# Side-chain replacements in a minibinder against LiaR

The target is LiaR, a NarL family two-component system response regulator from Bacillales.

Target sequence: MTLTKLENKLSKRETEIAALVAKGLTNKEIAFNLSISQRRVGEIVSNIKQKWSIESRVEIGIISYHLRLIDFSYFQLEKVD

Starting binder sequence: SSEAIIRLAFREFQKDFPGATLRLEGPVRVYYKELEELRRRPKSEEGEEEIERLETRMARAFFEALIKVLAALQ

All structures here are computed rather than measured, as is every judgment that a change strengthens, weakens or maintains binding.

## Trial 1

The binder's Ser44 lies in a loop and has no stable contact with the target. How does glycine in place of Ser44 compare with the starting design, the first baseline?

Prediction: Binding is improved in the calculation, and this variant becomes the baseline. Gly44 makes no stable contact either, but the interface adjusts elsewhere. In binder helix 3, Glu52 now rests against target Arg57, Glu55 hydrogen-bonds to that arginine's backbone, and Thr56 meets target Gly24. In binder helix 1, Ser2 loses its hydrogen bond to target Glu59, and Ile6 leaves target Ile62. A more flexible loop may let helix 3 settle more closely against the target.

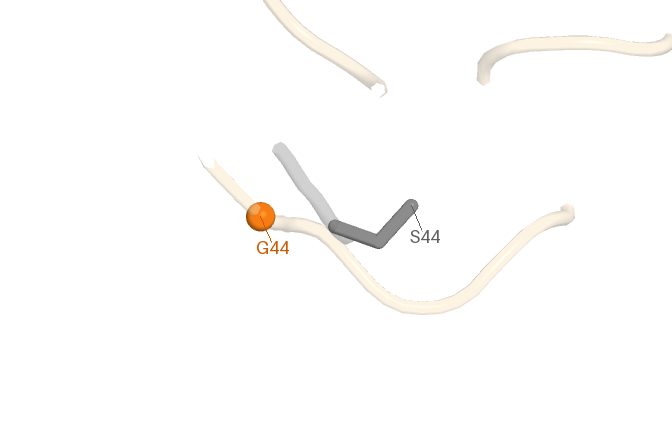
Glycine (orange) in place of the binder's Ser44 (gray), with no target residue, otherwise blue, near enough to draw. The close-ups each come from a single predicted structure, whose polar contacts are dashed; only those that persist from model to model count as bonds in the text.

## Trial 2

Glu25 is another binder loop residue without a lasting target contact. What follows from asparagine in place of Glu25, which shortens the side chain and removes its charge?

Prediction: The variant scores far below the baseline and is dropped. The calculation cannot place it reliably on the target, so there are no new contacts to interpret. Glutamate may help maintain the shape of this loop, but the contacts do not explain the loss.

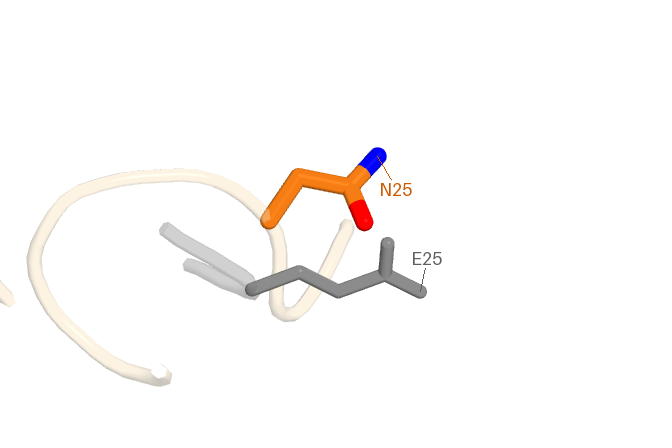
Asparagine in place of the binder's Glu25, with no target residue close enough to show.

## Trial 3

Gln14, in binder helix 1, does not consistently touch the target. What is the effect of arginine in place of Gln14?

Prediction: Computed affinity rises, and Arg14 joins Gly44 in the baseline. The arginine finds no steady target partner, so direct contacts do not account for the gain. Arginine suits helices and adds a positive charge, which makes an effect on the fold or on longer-range electrostatics plausible.

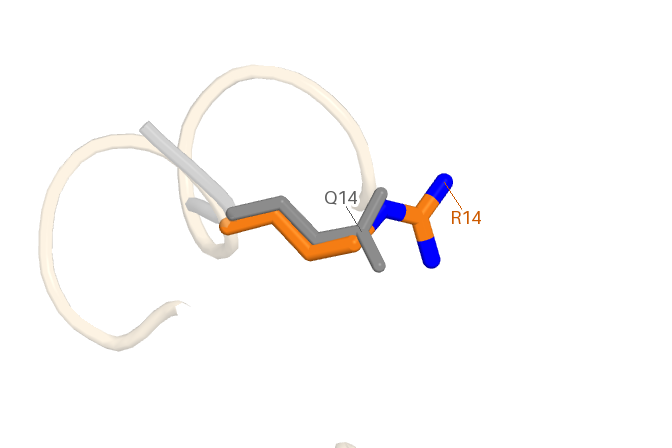
Arginine in place of the binder's Gln14, with no target residue within drawing range.

## Trial 4

One turn away on the same helix, the binder's Arg11 also lacks a stable target contact. How does glutamate in place of Arg11, a charge reversal, fare?

Prediction: This is a much poorer predicted binder, and Arg11 stays. Glu11 does not engage the target, yet the binder shifts position. Its Ser2 hydrogen-bonds to target Glu59, and its Phe13 and Phe17 meet target Tyr65. Meanwhile, binder Ile5, Glu52 and Glu55 lose their packing against target Glu59, Arg57 and Val58, respectively. The altered charge may favor a less suitable docking arrangement, whose new contacts do not make up for those lost.

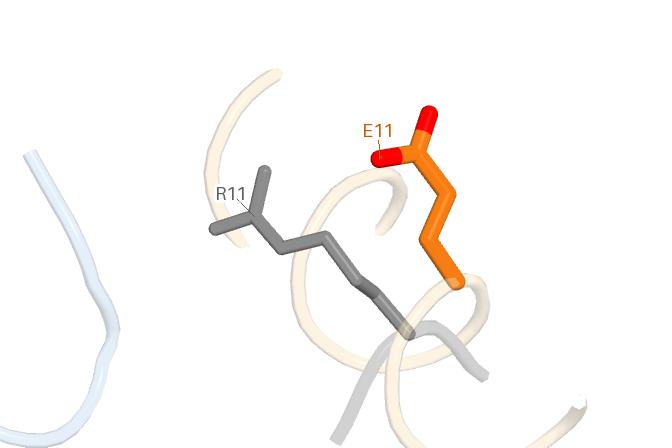
Glutamate in place of the binder's Arg11, with the old binder laid onto the new pose and no target residue near enough to draw.

## Trial 5

The baseline now includes Arg14, and the binder's loop residue Glu25 still has no lasting target contact. What does asparagine in place of Glu25 do in this background?

Prediction: Modelled binding is again greatly reduced, and Glu25 is retained. Once more, no dependable arrangement of the complex emerges. The same result in two backgrounds suggests that the loop needs something glutamate supplies, or tolerates asparagine poorly.

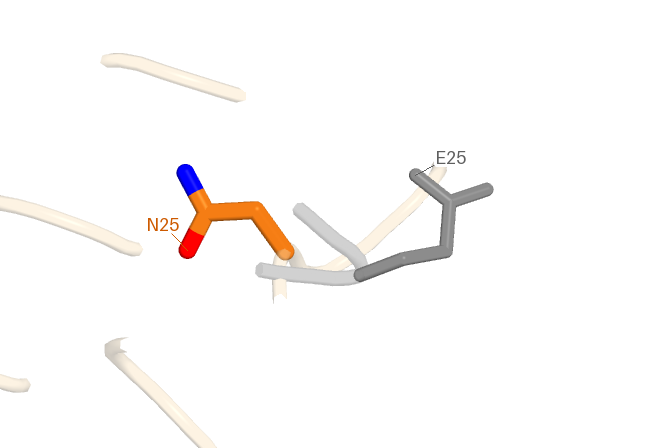
Asparagine in place of Glu25 in the binder carrying Arg14, with no target residue close enough to show.

## Trial 6

Pro27 sits in the same binder loop and has no regular partner on the target. What happens with glycine in place of Pro27?

Prediction: Computed affinity rises sharply, and Gly27 is carried forward. Its backbone forms a hydrogen bond with the backbone of target Met1, and the binder moves to a new pose. Binder Ser2 and Ile5 now lie against target Tyr65, with Ser2 also hydrogen-bonding to target His66. Binder Ile5, Leu8 and Ala9 give up their contacts with target Glu59, Leu3 and Ile62, respectively.

Proline restricts the backbone and has no amide hydrogen to donate. Glycine lifts both limits, which probably allows the loop to pair with the beginning of the target chain.

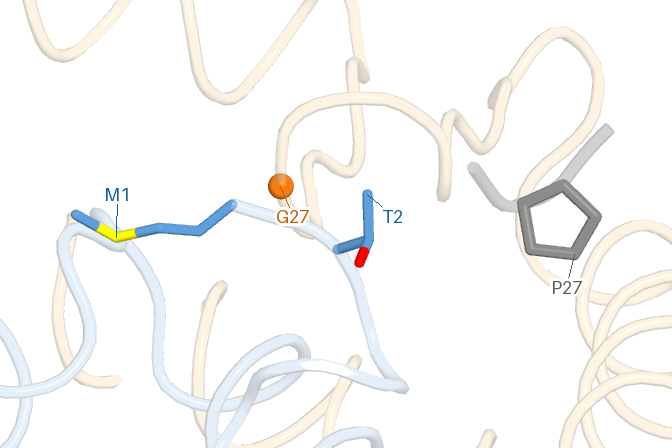
Glycine in place of the binder's Pro27 near target Met1 and Thr2, with the old binder laid onto the new pose.

## Trial 7

The neighboring binder loop residue, Gly26, only grazes target Met1 and Thr2. How does the design respond to arginine in place of Gly26?

Prediction: The replacement is strongly disfavored by the calculation and is not kept. No trustworthy pose is found. The loop may need backbone angles that glycine adopts more easily than other residues, or it may lack room for a large side chain beside the target.

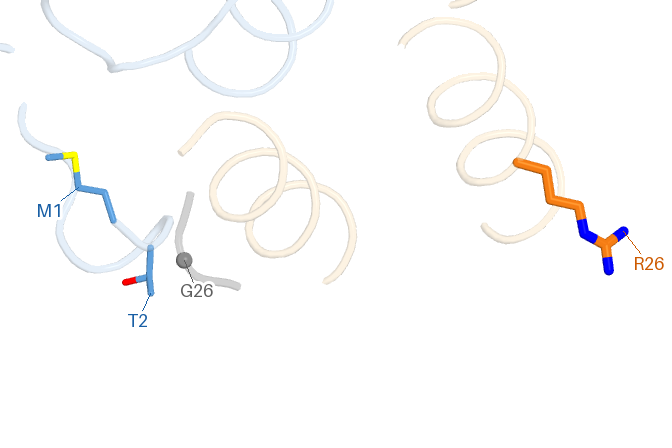
Arginine in place of the binder's Gly26 near target Met1 and Thr2, with the variant laid onto the baseline pose.

## Trial 8

The binder's Lys43 lies in the loop beside Gly44, with no persistent target contact. What does arginine in place of Lys43 do?

Prediction: Computed binding is essentially unchanged, so the baseline keeps Lys43. Arg43 also has no persistent contact. Exchanging one long, positive side chain for another away from the interface probably alters little that the target encounters.

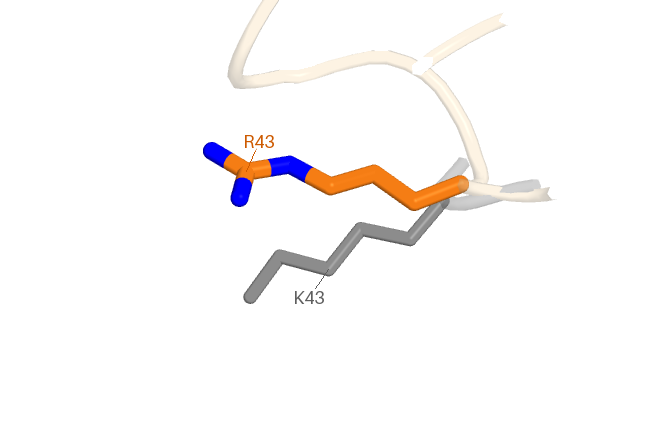
Arginine in place of the binder's Lys43, with no target residue near enough to draw.

## Trial 9

Ala59, in binder helix 3, rests against target Arg57. What is the result of lysine in place of Ala59?

Prediction: Expected affinity falls steeply, and Ala59 remains. The variant has no reliable placement on the target. Alanine's methyl group allows the helix to approach closely, whereas lysine probably crowds this spot and brings a positive charge near the target's arginine. This trial cannot separate the effect of size from that of charge.

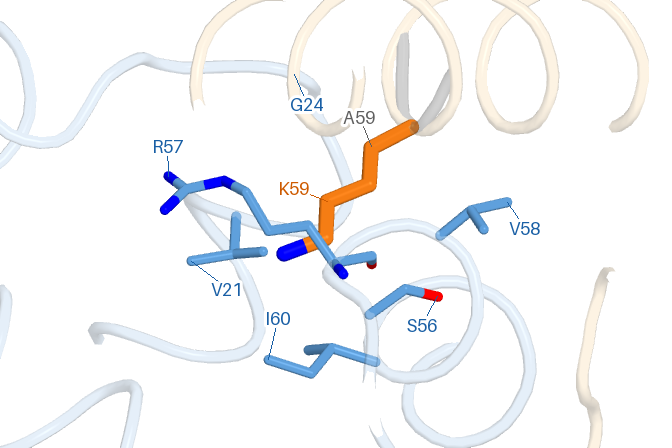
Lysine in place of the binder's Ala59, laid onto the baseline pose among target Val21, Gly24, Ser56, Arg57, Val58 and Ile60.

## Trial 10

Back in the binder loop, Gly26 lightly brushes target Met1 and Thr2. How does leucine in place of Gly26, an uncharged and hydrophobic choice, compare with the baseline?

Prediction: It scores far below the baseline, and glycine stays. As with arginine, the calculation yields no credible pose. Positive charge cannot explain both results, so added bulk or the loss of glycine's backbone freedom is the likelier cause.

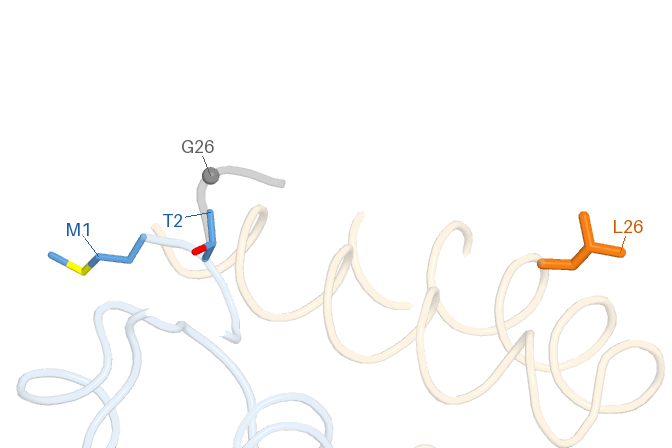
Leucine in place of the binder's Gly26 beside target Met1 and Thr2, with the variant laid onto the baseline pose.

## Trial 11

Ile67, in binder helix 3, lies against the target's Phe72 and Phe75. What comes of methionine in place of Ile67?

Prediction: The two designs score about level, and Ile67 is kept. Met67 touches target Phe72 but no longer Phe75. A flexible hydrophobic side chain seems to cover enough of this aromatic patch to stand in for the branched one.

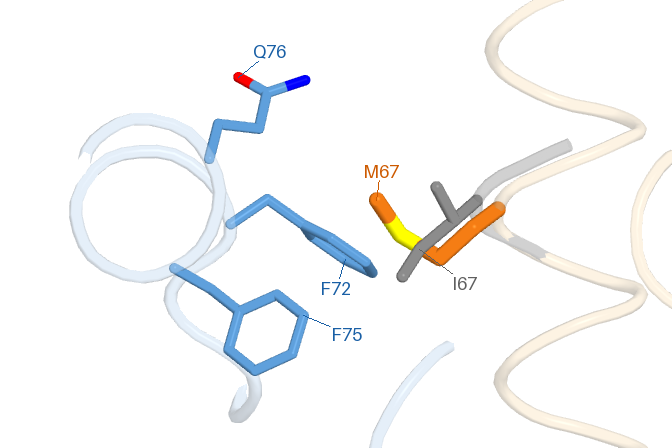
Methionine in place of the binder's Ile67, with target Phe72, Phe75 and Gln76.

## Trial 12

Arg39, in binder helix 2, packs against target Glu55, forms a salt bridge with it and hydrogen-bonds to its backbone. It also lies near the like charge of target Lys49. What is the effect of threonine in place of Arg39?

Prediction: Modelled affinity hardly moves, and the baseline stands. Thr39 has no steady target contact. Relief of the repulsion from target Lys49 may offset the lost attraction, or the salt bridge may be worth little to begin with, as is common where water competes for the charges.

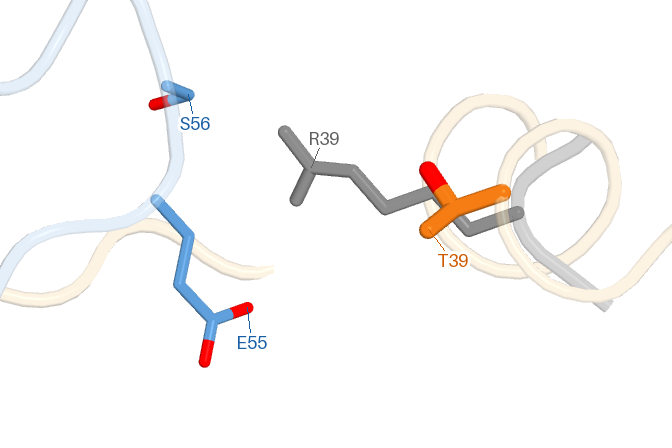
Threonine in place of the binder's Arg39, with target Glu55 and Ser56.

## Trial 13

Phe63, in binder helix 3, contacts target Lys23, Phe72 and Phe75. How does tyrosine in place of Phe63 fare?

Prediction: The calculation has no clear preference, so Phe63 stays. Tyr63 still meets target Lys23 and Phe72, though not Phe75. The aromatic ring probably does the useful packing in both cases, with the added hydroxyl bringing no evident benefit.

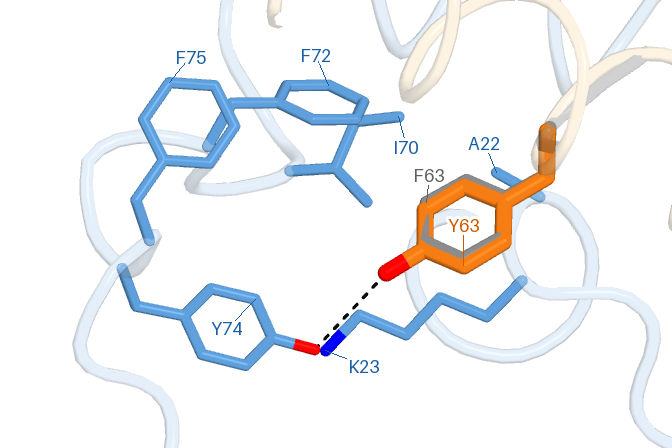
Tyrosine in place of the binder's Phe63, with target Ala22, Lys23, Ile70, Phe72, Tyr74 and Phe75.

## Trial 14

The binder's Arg39 again starts near target Lys49, engaging target Glu55 through packing, a salt bridge and a hydrogen bond to the backbone. What happens with lysine in place of Arg39?

Prediction: Computed binding is about the same, and Arg39 remains. Lys39 keeps only the hydrogen bond to the backbone of target Glu55. Together with the threonine result, this suggests that arginine's interactions here add little on balance.

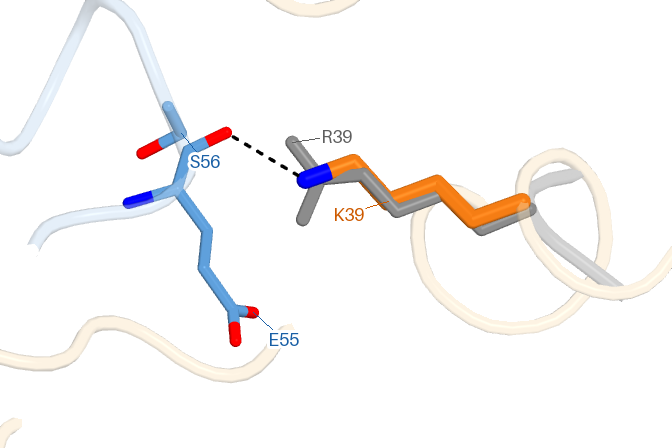
Lysine in place of the binder's Arg39, with target Glu55 and Ser56.

## Trial 15

The binder's Ile67 offers a nonpolar surface to target Phe72 and Phe75. What does glutamine in place of Ile67 do?

Prediction: This is an about equally good predicted binder, and it is not adopted. Gln67 touches both target rings, while binder Phe63 loses contact with target Phe75. Glutamine's methylene groups can pack despite its polar tip. With methionine also tolerated, reaching the patch may matter more here than being strictly hydrophobic.

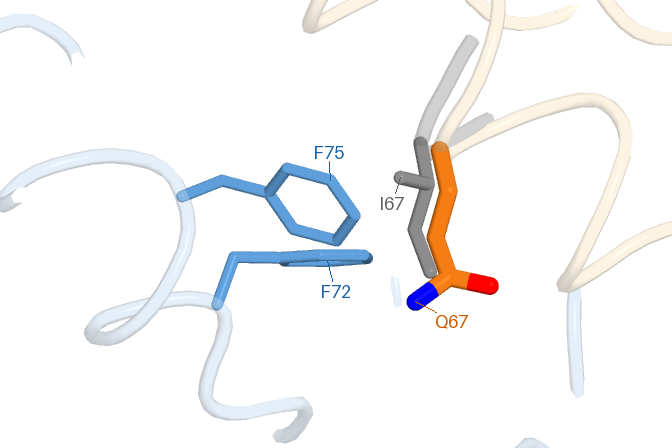
Glutamine in place of the binder's Ile67, with target Phe72 and Phe75.

## Trial 16

Val30, in binder strand 2, sits against target Val58 and Glu59, and its backbone hydrogen-bonds to that glutamate. How does tyrosine in place of Val30 compare?

Prediction: Expected affinity holds roughly steady, and Val30 is retained. Tyr30 preserves the same contacts. Elsewhere, binder Leu22 reaches target Ile62 and binder Arg29 hydrogen-bonds to the backbone of target Ser53, while binder Phe62 parts from target Val58. These changes may cancel, and a bond made through the backbone is available to either residue.

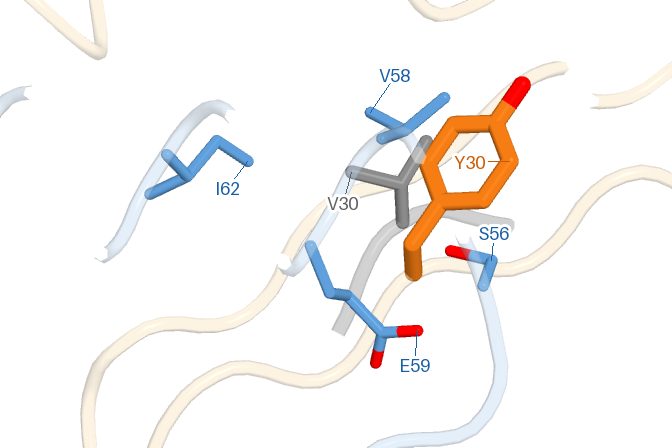
Tyrosine in place of the binder's Val30, with target Ser56, Val58, Glu59 and Ile62.

## Trial 17

Ile5, in binder helix 1, leans on target Tyr65. What follows from alanine in place of Ile5?

Prediction: Modelled binding is practically unchanged, and the baseline keeps Ile5. Ala5 still touches target Tyr65, and binder Leu70 now meets that tyrosine too. A methyl group may be sufficient here, or the leucine may compensate for the lost bulk.

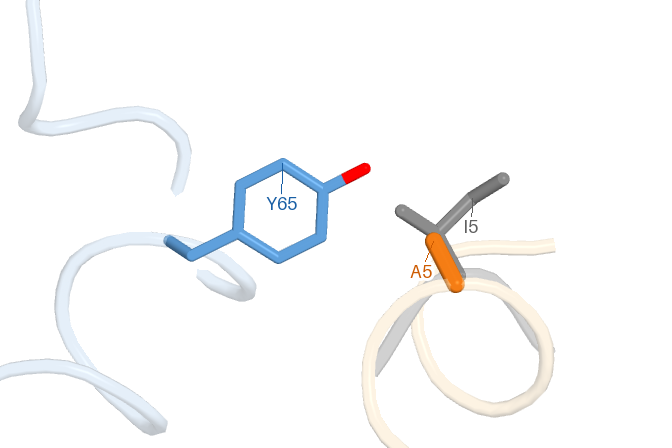
Alanine in place of the binder's Ile5, with target Tyr65.

## What the predictions favor

The best design overall comes from trial 6 and scores far above the start, with a confidently predicted interface. It carries arginine in place of Gln14, glycine in place of Pro27 and glycine in place of Ser44.

Final binder sequence: SSEAIIRLAFREFRKDFPGATLRLEGGVRVYYKELEELRRRPKGEEGEEEIERLETRMARAFFEALIKVLAALQ

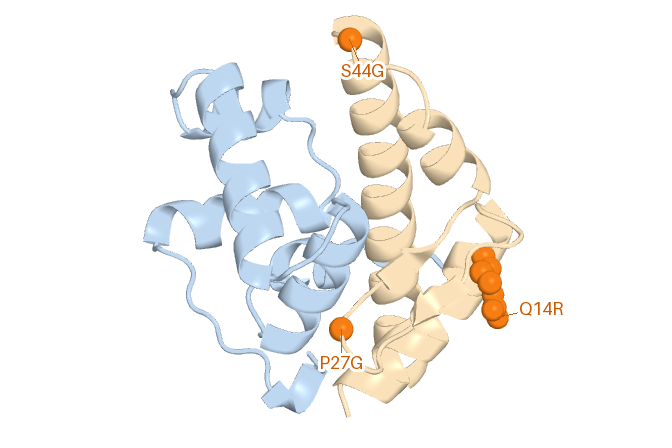
The final complex, with the target pale blue, the binder pale orange and the side chains that differ from the start as orange spheres.

The predictions favor a binder that covers the target's nonpolar surface with hydrophobic side chains. Binder Ile6, Val28, Val30, Met58 and Phe62 cover the patch around target Val58 and Ile62. Binder Ile5, Ile6 and Leu66 meet target Tyr65, while binder Phe63, Ile67 and Leu70 gather around target Phe72. Polar contacts accompany this packing: binder Ser2 pairs with target His66, binder Glu52 with target Asn27, binder Arg29 with target Glu55, and binder Glu55 with target Lys49. Most of these positions are not varied, so their importance is inferred from the modelled structure.

The clearest preferences are for small residues where the binder comes close to the target: glycine at binder positions 26 and 27, where the loop pairs with the backbone of target Met1, and alanine at binder position 59, against target Arg57. Away from direct contact, the calculation favors the binder's Arg14 and Gly44.

Other binder positions allow some choice, at least one replacement at a time. Position 5 accepts isoleucine or alanine, 30 valine or tyrosine, and 63 phenylalanine or tyrosine. Position 39 accepts arginine, lysine or threonine, and 67 isoleucine, methionine or glutamine.

The predictions argue against proline at binder position 27, bulky side chains at 26 and lysine at 59. They also strongly disfavor glutamate at 11 and asparagine at 25, although neither position has a steady target contact in the baselines where it is tested.